Biochemist: How does an antibody grip a site that mixes exposed strand backbone, greasy side chains and charges of both signs? The target is a DUF5348 domain-containing protein from Thermanaerothrix.

Target: MGHRVEVILRTQGGRQLPWMVVHQGRVLPITEWGRAWVDWDGEHYLVRLEGQICELWHNTAETVWYLRDVAGSTHPA

Starting Fv: VH: EVQLQQSGPELVQPGASVKISCKTSGYTFTKRYIHWVKQSHGKSLEWIGGINPYYGYTSYKQSFKDKATLTVDKSSSTAYMELNSLTSEDSAVYYCATSNFGYWGQGTLVTVSA VL: DILLTQSPAILSVSPGERVSFSCRASQSVFEVLHWFQQRINGSPRLLIEYPSKLLSGIPSRFSGSGSGTDFTLTINSVESEDIADYYCQQDFYYPLTFGSGTKLEIK

Backbone model:
């Protein structure tokens, strides 16, 4: 479940942070924020969406966001 | 196959510094975080911090912020941890591990003489 | 800091018995909890991610469950090679923390 999404950002403390995720026309609120880190491929966030923990990845080279299911994928940094 | 090979055991005096190496192979070094973990004899594992080898960004547990310094050398695919101002409380086995903790080094025993 | 408390500290069982390891978090870590095995003189070995995802190469007798604050690792039929210390670990919040550990002994 690594697919493109749109992300609504919120400025907090001088940084833009993901606030909501838009997937297939649905606007999904992020209800919990976990660790965030920067890796070789961009910015990564553990977030809770629809009662599930997901990884939200901002590929900064492509300027594109991806949503991944952590249960079936890579381990956060 | 992924391997993390750590430098050998260290016997040091109080107040000294030690620099432990963690040489990696079997994957692209810059693509995975390197974590460092302390295990004192008979005790649990304690996360020290980690380093992004691509950018050099570090994260530390607060209690280790003034004790440990994490660095990398991209050209040799090697991560380093320097521990300063050593005391007997720093005697432990120290591990490096990849970002998912899926691969670990063999550990480096540091003994600070009384 | 998230405190992970494992109980009991020592489990002593006979080969073939079912055994369960408990891990309790001081606050919710949701599903972001993992289990490690450490044999004597060995490095930690990741067994299970996200309470129930068994890593490749780990025997199917191992399983995990839980969410929030209460988590369980189970070995359905203990074998002698399972003699080790077992740790839970969370990485939803910084700093990353490990549990207090449970030692498995075989009678």
């Amino acid at each position: 479940m690594g697919h493109r999404v749109e992300v609504i950002l919120r400025t907090q403390g001088g940084r833009q942070l993901p606030w909501m995720v838009v997937h297939q026309g649905r606007v999904l609120p992020i209800t919990e924020w976990g660790r965030a880190w920067v890796d070789w491929d961009g910015e990564h966030y553990l977030v809770r969406l629809e009662g599930q923990i997901c990884e939200l990845w901002h590929n900064t080279a492509e300027t594109v966001w991806y949503l991944r299911d952590v249960a079936g994928s890579t381990h956060p940094a | 196959e992924v391997q993390l090979q750590q430098s050998g055991p260290e016997l040091v005096q109080p107040g000294a510094s030690v620099k432990i190496s963690c040489k990696t192979s079997g994957y692209t070094f810059t693509k995975r975080y390197i974590h460092w973990v302390k295990q004192s004899h008979g005790k649990s594992l304690e996360w020290i911090g980690g380093i992004n080898p691509y950018y050099g960004y570090t994260s530390y547990k607060q209690s280790f912020k003034d004790k440990a310094t994490l660095t990398v050398d991209k050209s040799s695919s090697t991560a380093y941890m320097e521990l300063n101002s050593l005391t007997s409380e720093d005697s432990a086995v120290y591990y490096c591990a990849t970002s998912n903790f899926g691969y670990w080094g063999q550990g480096t025993l540091v003994t600070v003489s009384a | 800091d998230i405190l992970l408390t494992q109980s009991p500290a020592i489990l002593s069982v006979s080969p073939g018995e079912r055994v369960s390891f408990s891990c309790r978090a001081s606050q919710s870590v949701f599903e972001v909890l993992h289990w490690f095995q450490q044999r004597i003189n060995g490095s930690p070995r990741l067994l299970i991610e996200y309470p129930s995802k068994l890593l490749s190469g780990i025997p199917s007798r191992f399983s995990g469950s839980g969410s929030g604050t209460d988590f369980t690792l189970t070995i359905n039929s203990v074998e002698s090679e399972d003699i080790a210390d077992y740790y839970c670990q969370q990485d939803f919040y910084y700093p990353l923390t490990f549990g207090s550990g449970t030692k498995l002994e075989i009678k």

Structural biologist: It must cover the greasy parts while giving the polar groups partners. Nothing here is measured in a lab: the structures are predicted, and each effect is called from a computed assessment of the interface. Numbering runs sequentially along each chain. Antibody residues are marked heavy or light, and all others are the target's.

Biochemist: What does heavy Y55T do to the starting design?

Structural biologist: Predicted affinity is lower. The tyrosine in CDR-H2 rests against V38 and D39. Threonine gives no reliable pose, so its contacts are unknown.

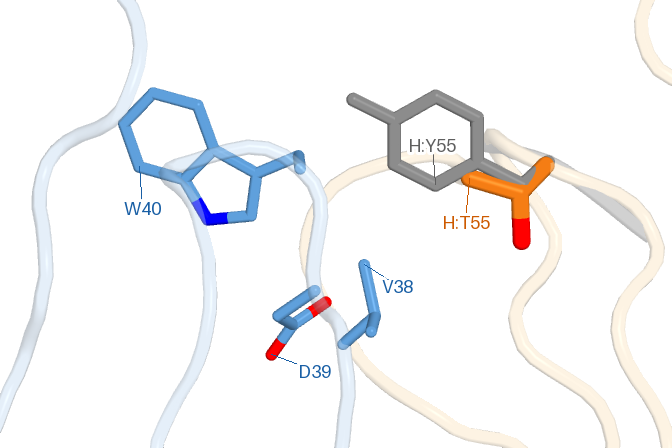
Heavy Y55T, overlaid on the earlier pose near V38, D39 and W40, with the old side chain gray, the new one orange and target residues blue. The close-ups each come from a single predicted structure, whose polar contacts are dashed; only those that persist from model to model count as bonds in the text.

Biochemist: And heavy Y33F and Y57S with light D91L?

Structural biologist: The calculation disfavors them. Originally heavy Y33 touches A77, heavy Y57 covers V38, and light D91 forms a salt bridge with R35. Leucine cannot pair with that charge, but the pose is uncertain and no mutation can be singled out.

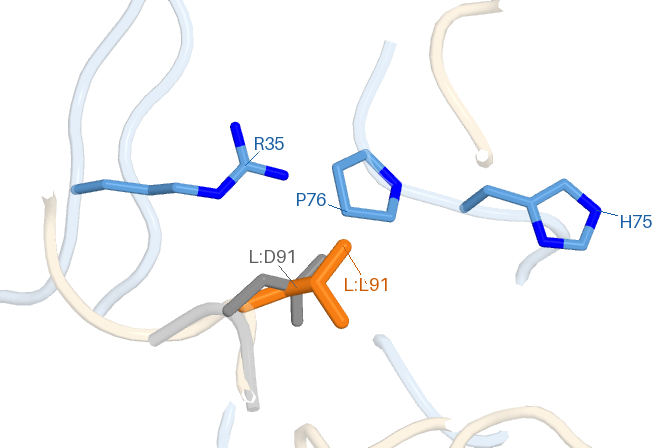
Light D91L with R35, H75 and P76.

Biochemist: How about heavy K31I and S99H with light Y93I?

Structural biologist: They are expected to reduce affinity sharply. Heavy K31 lies against W40, while heavy S99 and light Y93 only graze the target. Without a trustworthy new pose, the cause stays open.

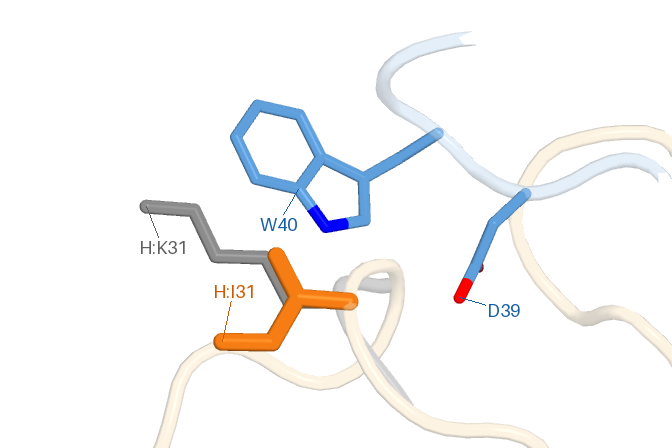
Heavy K31I, overlaid on the earlier pose near D39 and W40.

Biochemist: What about light F92I?

Structural biologist: It is predicted to be harmful. This CDR-L3 phenylalanine nestles among W33, G34, L46 and I53, with its backbone hydrogen-bonded to that of R35. A smaller, branched side chain may fill that space poorly, though the model cannot place this design confidently.

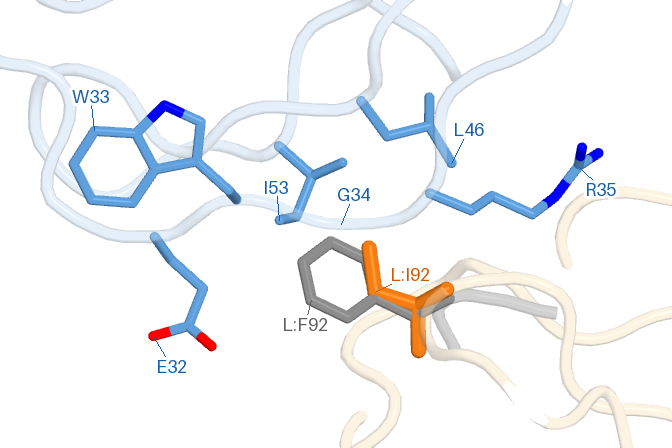
Light F92I with E32, W33, G34, R35, L46 and I53.

Biochemist: Suppose we take heavy Y55D?

Structural biologist: Predicted affinity is about unchanged, so the starting design remains the current lead. Aspartate gives up the packing on V38 and D39 and finds no lasting partner. The contacts don't explain why it is tolerated when threonine is not.

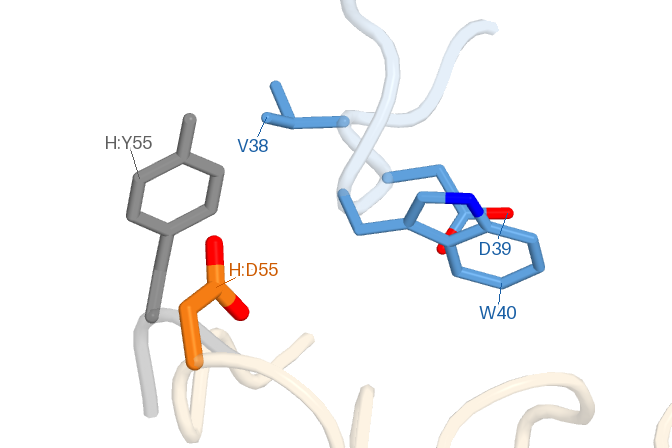
Heavy Y55D with V38, D39 and W40.

Biochemist: And heavy N52D, in the same loop?

Structural biologist: That is expected to enhance affinity, and it becomes the current lead. Asparagine hydrogen-bonds to the V38 backbone, whereas aspartate sits against D39. Bringing two acids together offers no obvious reason for the gain.

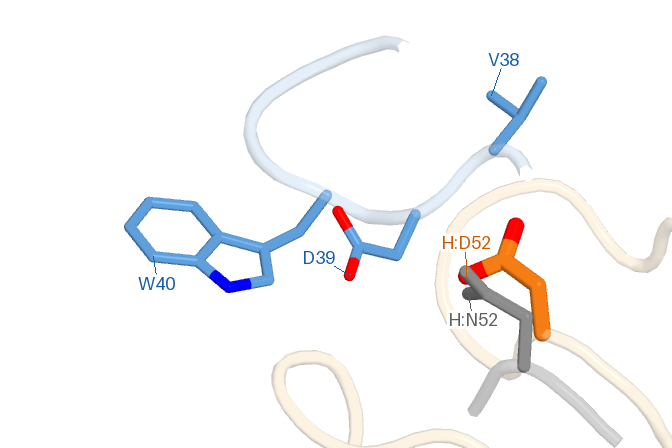
Heavy N52D with V38, D39 and W40.

Biochemist: What follows from heavy D52N and Y57K with light D91E?

Structural biologist: Predicted affinity falls. Heavy N52 regains its backbone bond, heavy K57 still touches V38, and light E91 keeps the R35 salt bridge. However, light Y50 loses A71 and light Y94 its bond to the A36 backbone. Undoing the earlier gain may contribute.

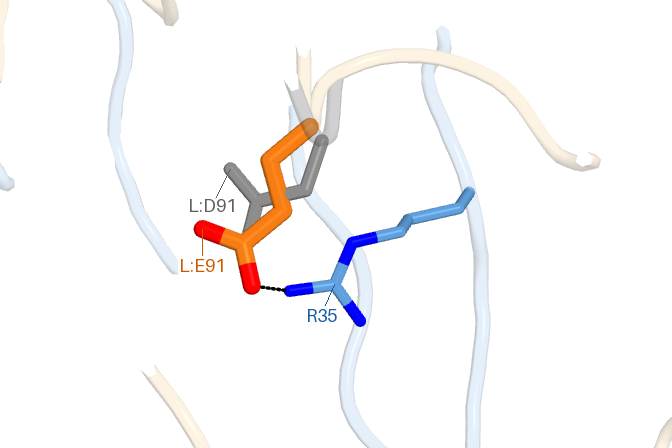
Light D91E with R35.

Biochemist: How does heavy Y54L fare?

Structural biologist: The calculation strongly disfavors it. The tyrosine lies against W40, in a target loop. Leucine may lack the reach or polar end to engage that tryptophan, but no dependable pose is available to confirm this.

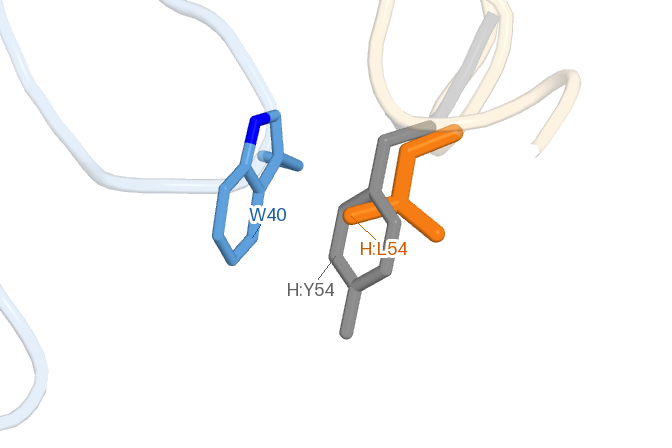
Heavy Y54L, overlaid on the earlier pose near W40.

Biochemist: And heavy Y33R, in CDR-H1?

Structural biologist: Predicted affinity is higher, making this the current lead. The tyrosine has no stable contact by now, whereas arginine reaches W37 and D39 and hydrogen-bonds to the V38 backbone. Heavy Y55 also gains W40, although light D91 and Y94 lose some contact. A positive charge plausibly suits the neighborhood of D39 and heavy D52.

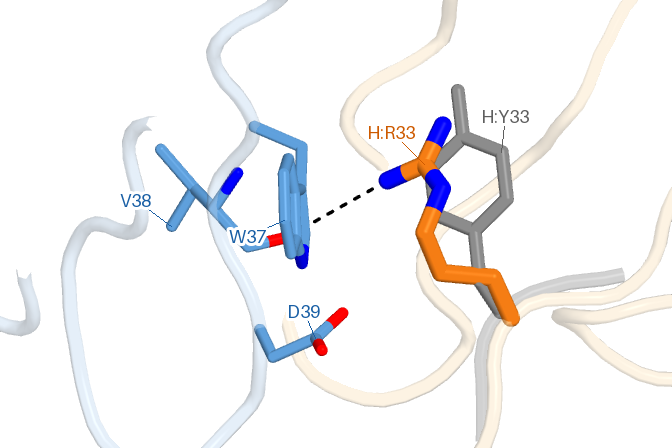
Heavy Y33R with W37, V38 and D39.

Biochemist: With that arginine present, what does heavy D52N do?

Structural biologist: The reversal is predicted to be harmful. It removes the like charge beside D39 and restores the bond to V38, but heavy R33 loses its own bond there, and heavy Y55 leaves D39 and W40. Aspartate may help by positioning its neighbors.

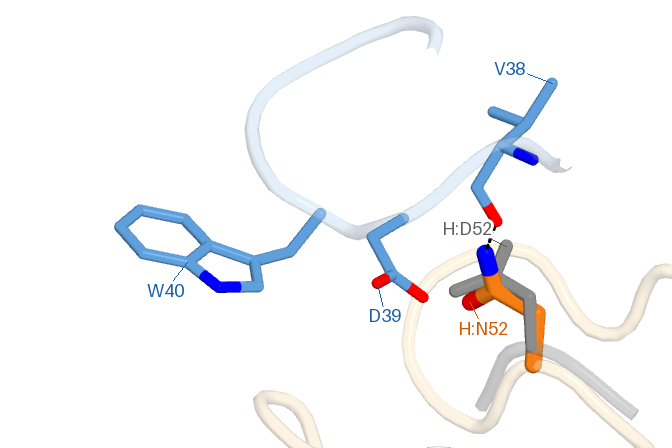
Heavy D52N with V38, D39 and W40.

Biochemist: What about heavy R33Y with light F30Y and Y50G?

Structural biologist: Predicted affinity is much lower. Light Y30 keeps the packing on E32, R48 and I53 and adds a hydrogen bond to E32. But heavy Y33 abandons the arginine's contacts, and light G50 has no ring to cover V70 and A71 on the helix. Either loss could matter.

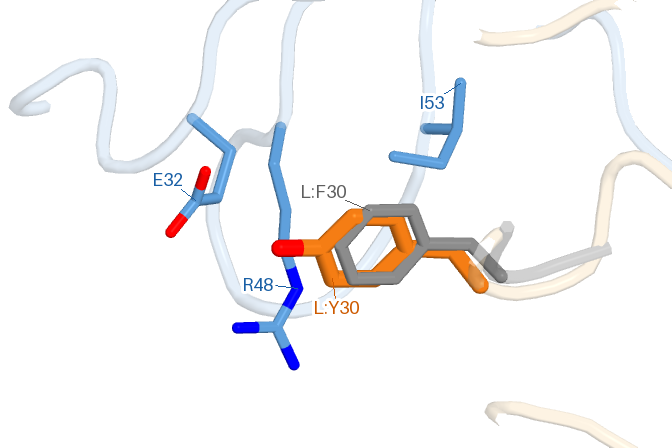
Light F30Y with E32, R48 and I53.

Biochemist: And heavy D52S and Y57V with light F92W?

Structural biologist: Together they are predicted to be harmless but no help, so the current lead stays. Heavy S52 bonds to the V38 backbone, light W92 extends to E32 and V47, and light E31 pairs with R48. Meanwhile heavy V57 leaves V38, and heavy R33 loses its hold on V38 and D39. The changes may cancel.

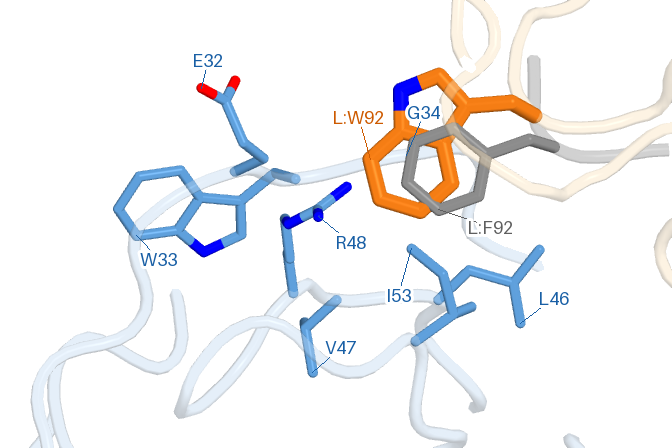
Light F92W with E32, W33, G34, L46, V47, R48 and I53.

Biochemist: What does light F92W do alone?

Structural biologist: It is expected to reduce affinity. Tryptophan keeps the phenylalanine's contacts and adds E32 and V47, so the contacts don't account for the drop. Touching more of the target need not mean fitting it better.

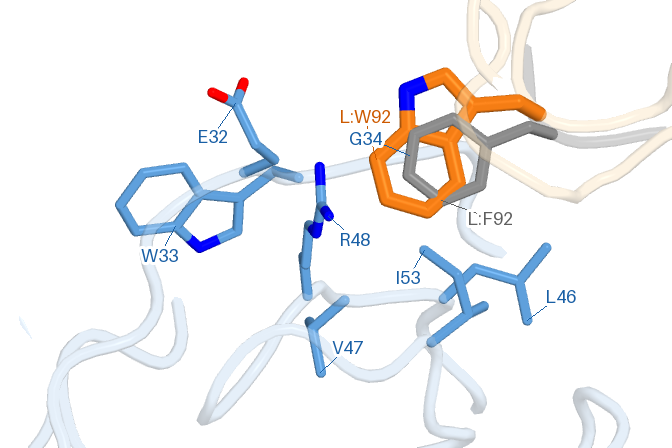
Light F92W alone, with E32, W33, G34, L46, V47, R48 and I53.

Biochemist: How about heavy D52T, Y54R and N100R?

Structural biologist: The calculation favors this design, which becomes the current lead. Heavy T52 touches D39 without a like charge and bonds to the V38 backbone, while heavy R33 loses that bond. Heavy R54 retains the W40 packing and, along with heavy Y55, gains a bond to its backbone. In CDR-H3, heavy R100 replaces an idle asparagine, bonding to the T74 backbone and touching H75 and P76. Better pairing with exposed backbone may explain the gain, but the credit cannot be divided.

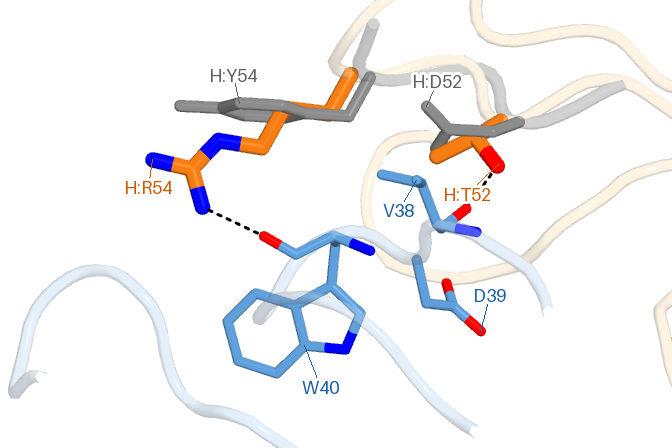
Heavy D52T and Y54R with V38, D39 and W40.

Biochemist: And heavy K31G with light Y50F and L96F?

Structural biologist: They are predicted to be very harmful. Light F50 still covers V70, and light F96 moves against R35. But heavy G31 only skims W40, heavy R54 loses its backbone bond there, and heavy R33 leaves D39. Loosening around W40 is a plausible cause, though it is not isolated.

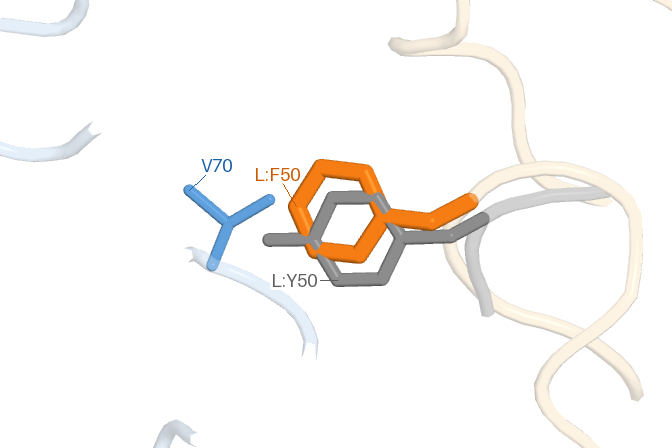
Light Y50F with V70.

Biochemist: What comes of heavy Y57V with light F92W and Y93K?

Structural biologist: Predicted affinity rises, and this is now the current lead. Heavy V57 keeps V38 but releases W37, which light Y94 picks up. Light W92 again adds E32 and V47, and light K93 settles against G34, which the tyrosine only brushed. Since tryptophan alone is disfavored in an earlier design, its value seems to depend on its surroundings.

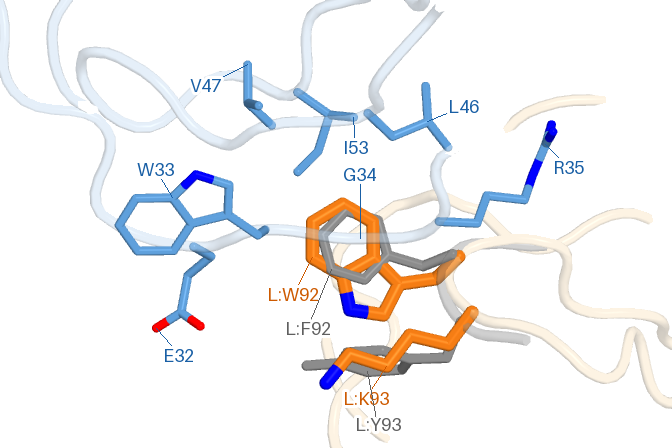
Light F92W and Y93K with E32, W33, G34, R35, L46, V47 and I53.

Biochemist: And heavy R33Y and Y55L with light Y94G?

Structural biologist: This set is expected to reduce affinity. Heavy Y33 no longer packs against W37 and D39, heavy L55 loses the tyrosine's packing and W40 bond, and light G94 cannot cover R35 and W37. All three thin the contact along one strand, which probably explains the result.

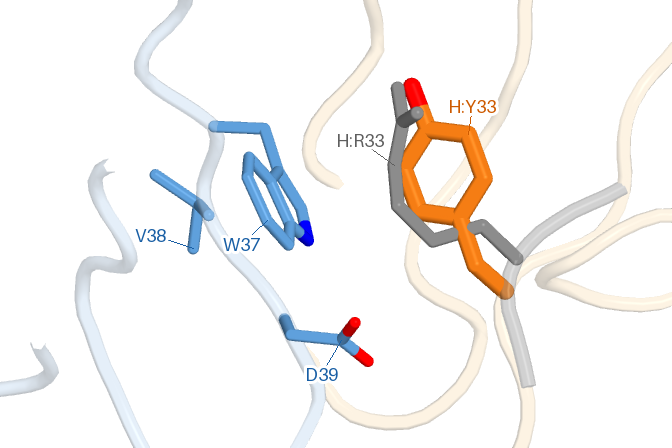
Heavy R33Y with W37, V38 and D39.

Biochemist: What about heavy R54N and Y55T with light Y50W?

Structural biologist: The calculation disfavors them. Light W50 spreads from V70 to I53 and A71. Heavy N54 still touches W40, but both heavy positions lose their bonds to its backbone, and heavy T55 has no persistent contact. The wider ring apparently does not compensate.

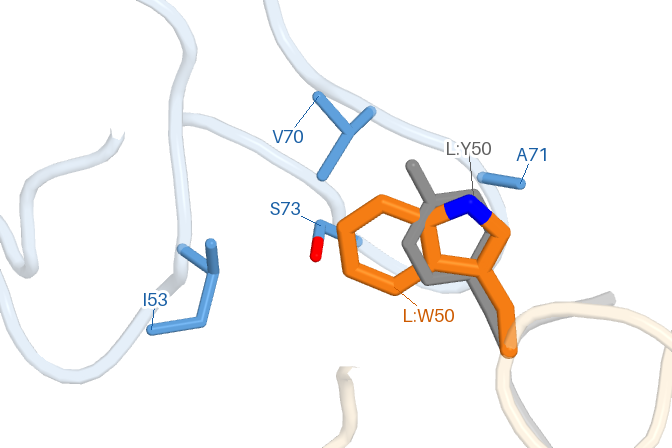
Light Y50W with I53, V70, A71 and S73.

Biochemist: Which design comes out best overall?

Structural biologist: The one carrying heavy Y33R, N52T, Y54R, Y57V and N100R with light F92W and Y93K. Its predicted affinity is far higher than the start's, and its interface is confidently modelled.

Final Fv: VH: EVQLQQSGPELVQPGASVKISCKTSGYTFTKRRIHWVKQSHGKSLEWIGGITPRYGVTSYKQSFKDKATLTVDKSSSTAYMELNSLTSEDSAVYYCATSRFGYWGQGTLVTVSA VL: DILLTQSPAILSVSPGERVSFSCRASQSVFEVLHWFQQRINGSPRLLIEYPSKLLSGIPSRFSGSGSGTDFTLTINSVESEDIADYYCQQDWKYPLTFGSGTKLEIK

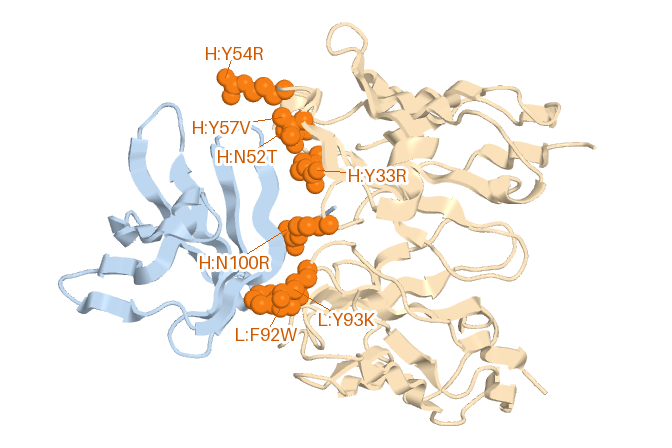
The whole final complex, with the target pale blue, the binder pale orange and side chains that differ from the start as orange spheres.

Biochemist: So what does this target want from a binder?

Structural biologist: The predictions favor a heavy chain that follows W37 through W40. That means arginine at heavy 33 beside W37 and D39, a small polar residue at heavy 52, and long side chains at heavy 31, 54 and 55 around W40, the latter two bonding to its backbone. Arginine at heavy 100 arrives in a favored combination, but its contacts are not evident in the final model.

On the light chain, they favor an aromatic at 92 against W33, L46 and I53. The best design also keeps an acid at light 91 for R35 and rings at light 30, 50 and 94, facing I53, V70 and W37 respectively, although these are never varied alone.

The calculations argue against leucine at heavy 54, threonine at heavy 55, isoleucine at light 92, and combinations that strip contacting side chains to glycine. They also suggest judging a larger ring together with its neighbors, since extra contact alone does not ensure higher predicted affinity.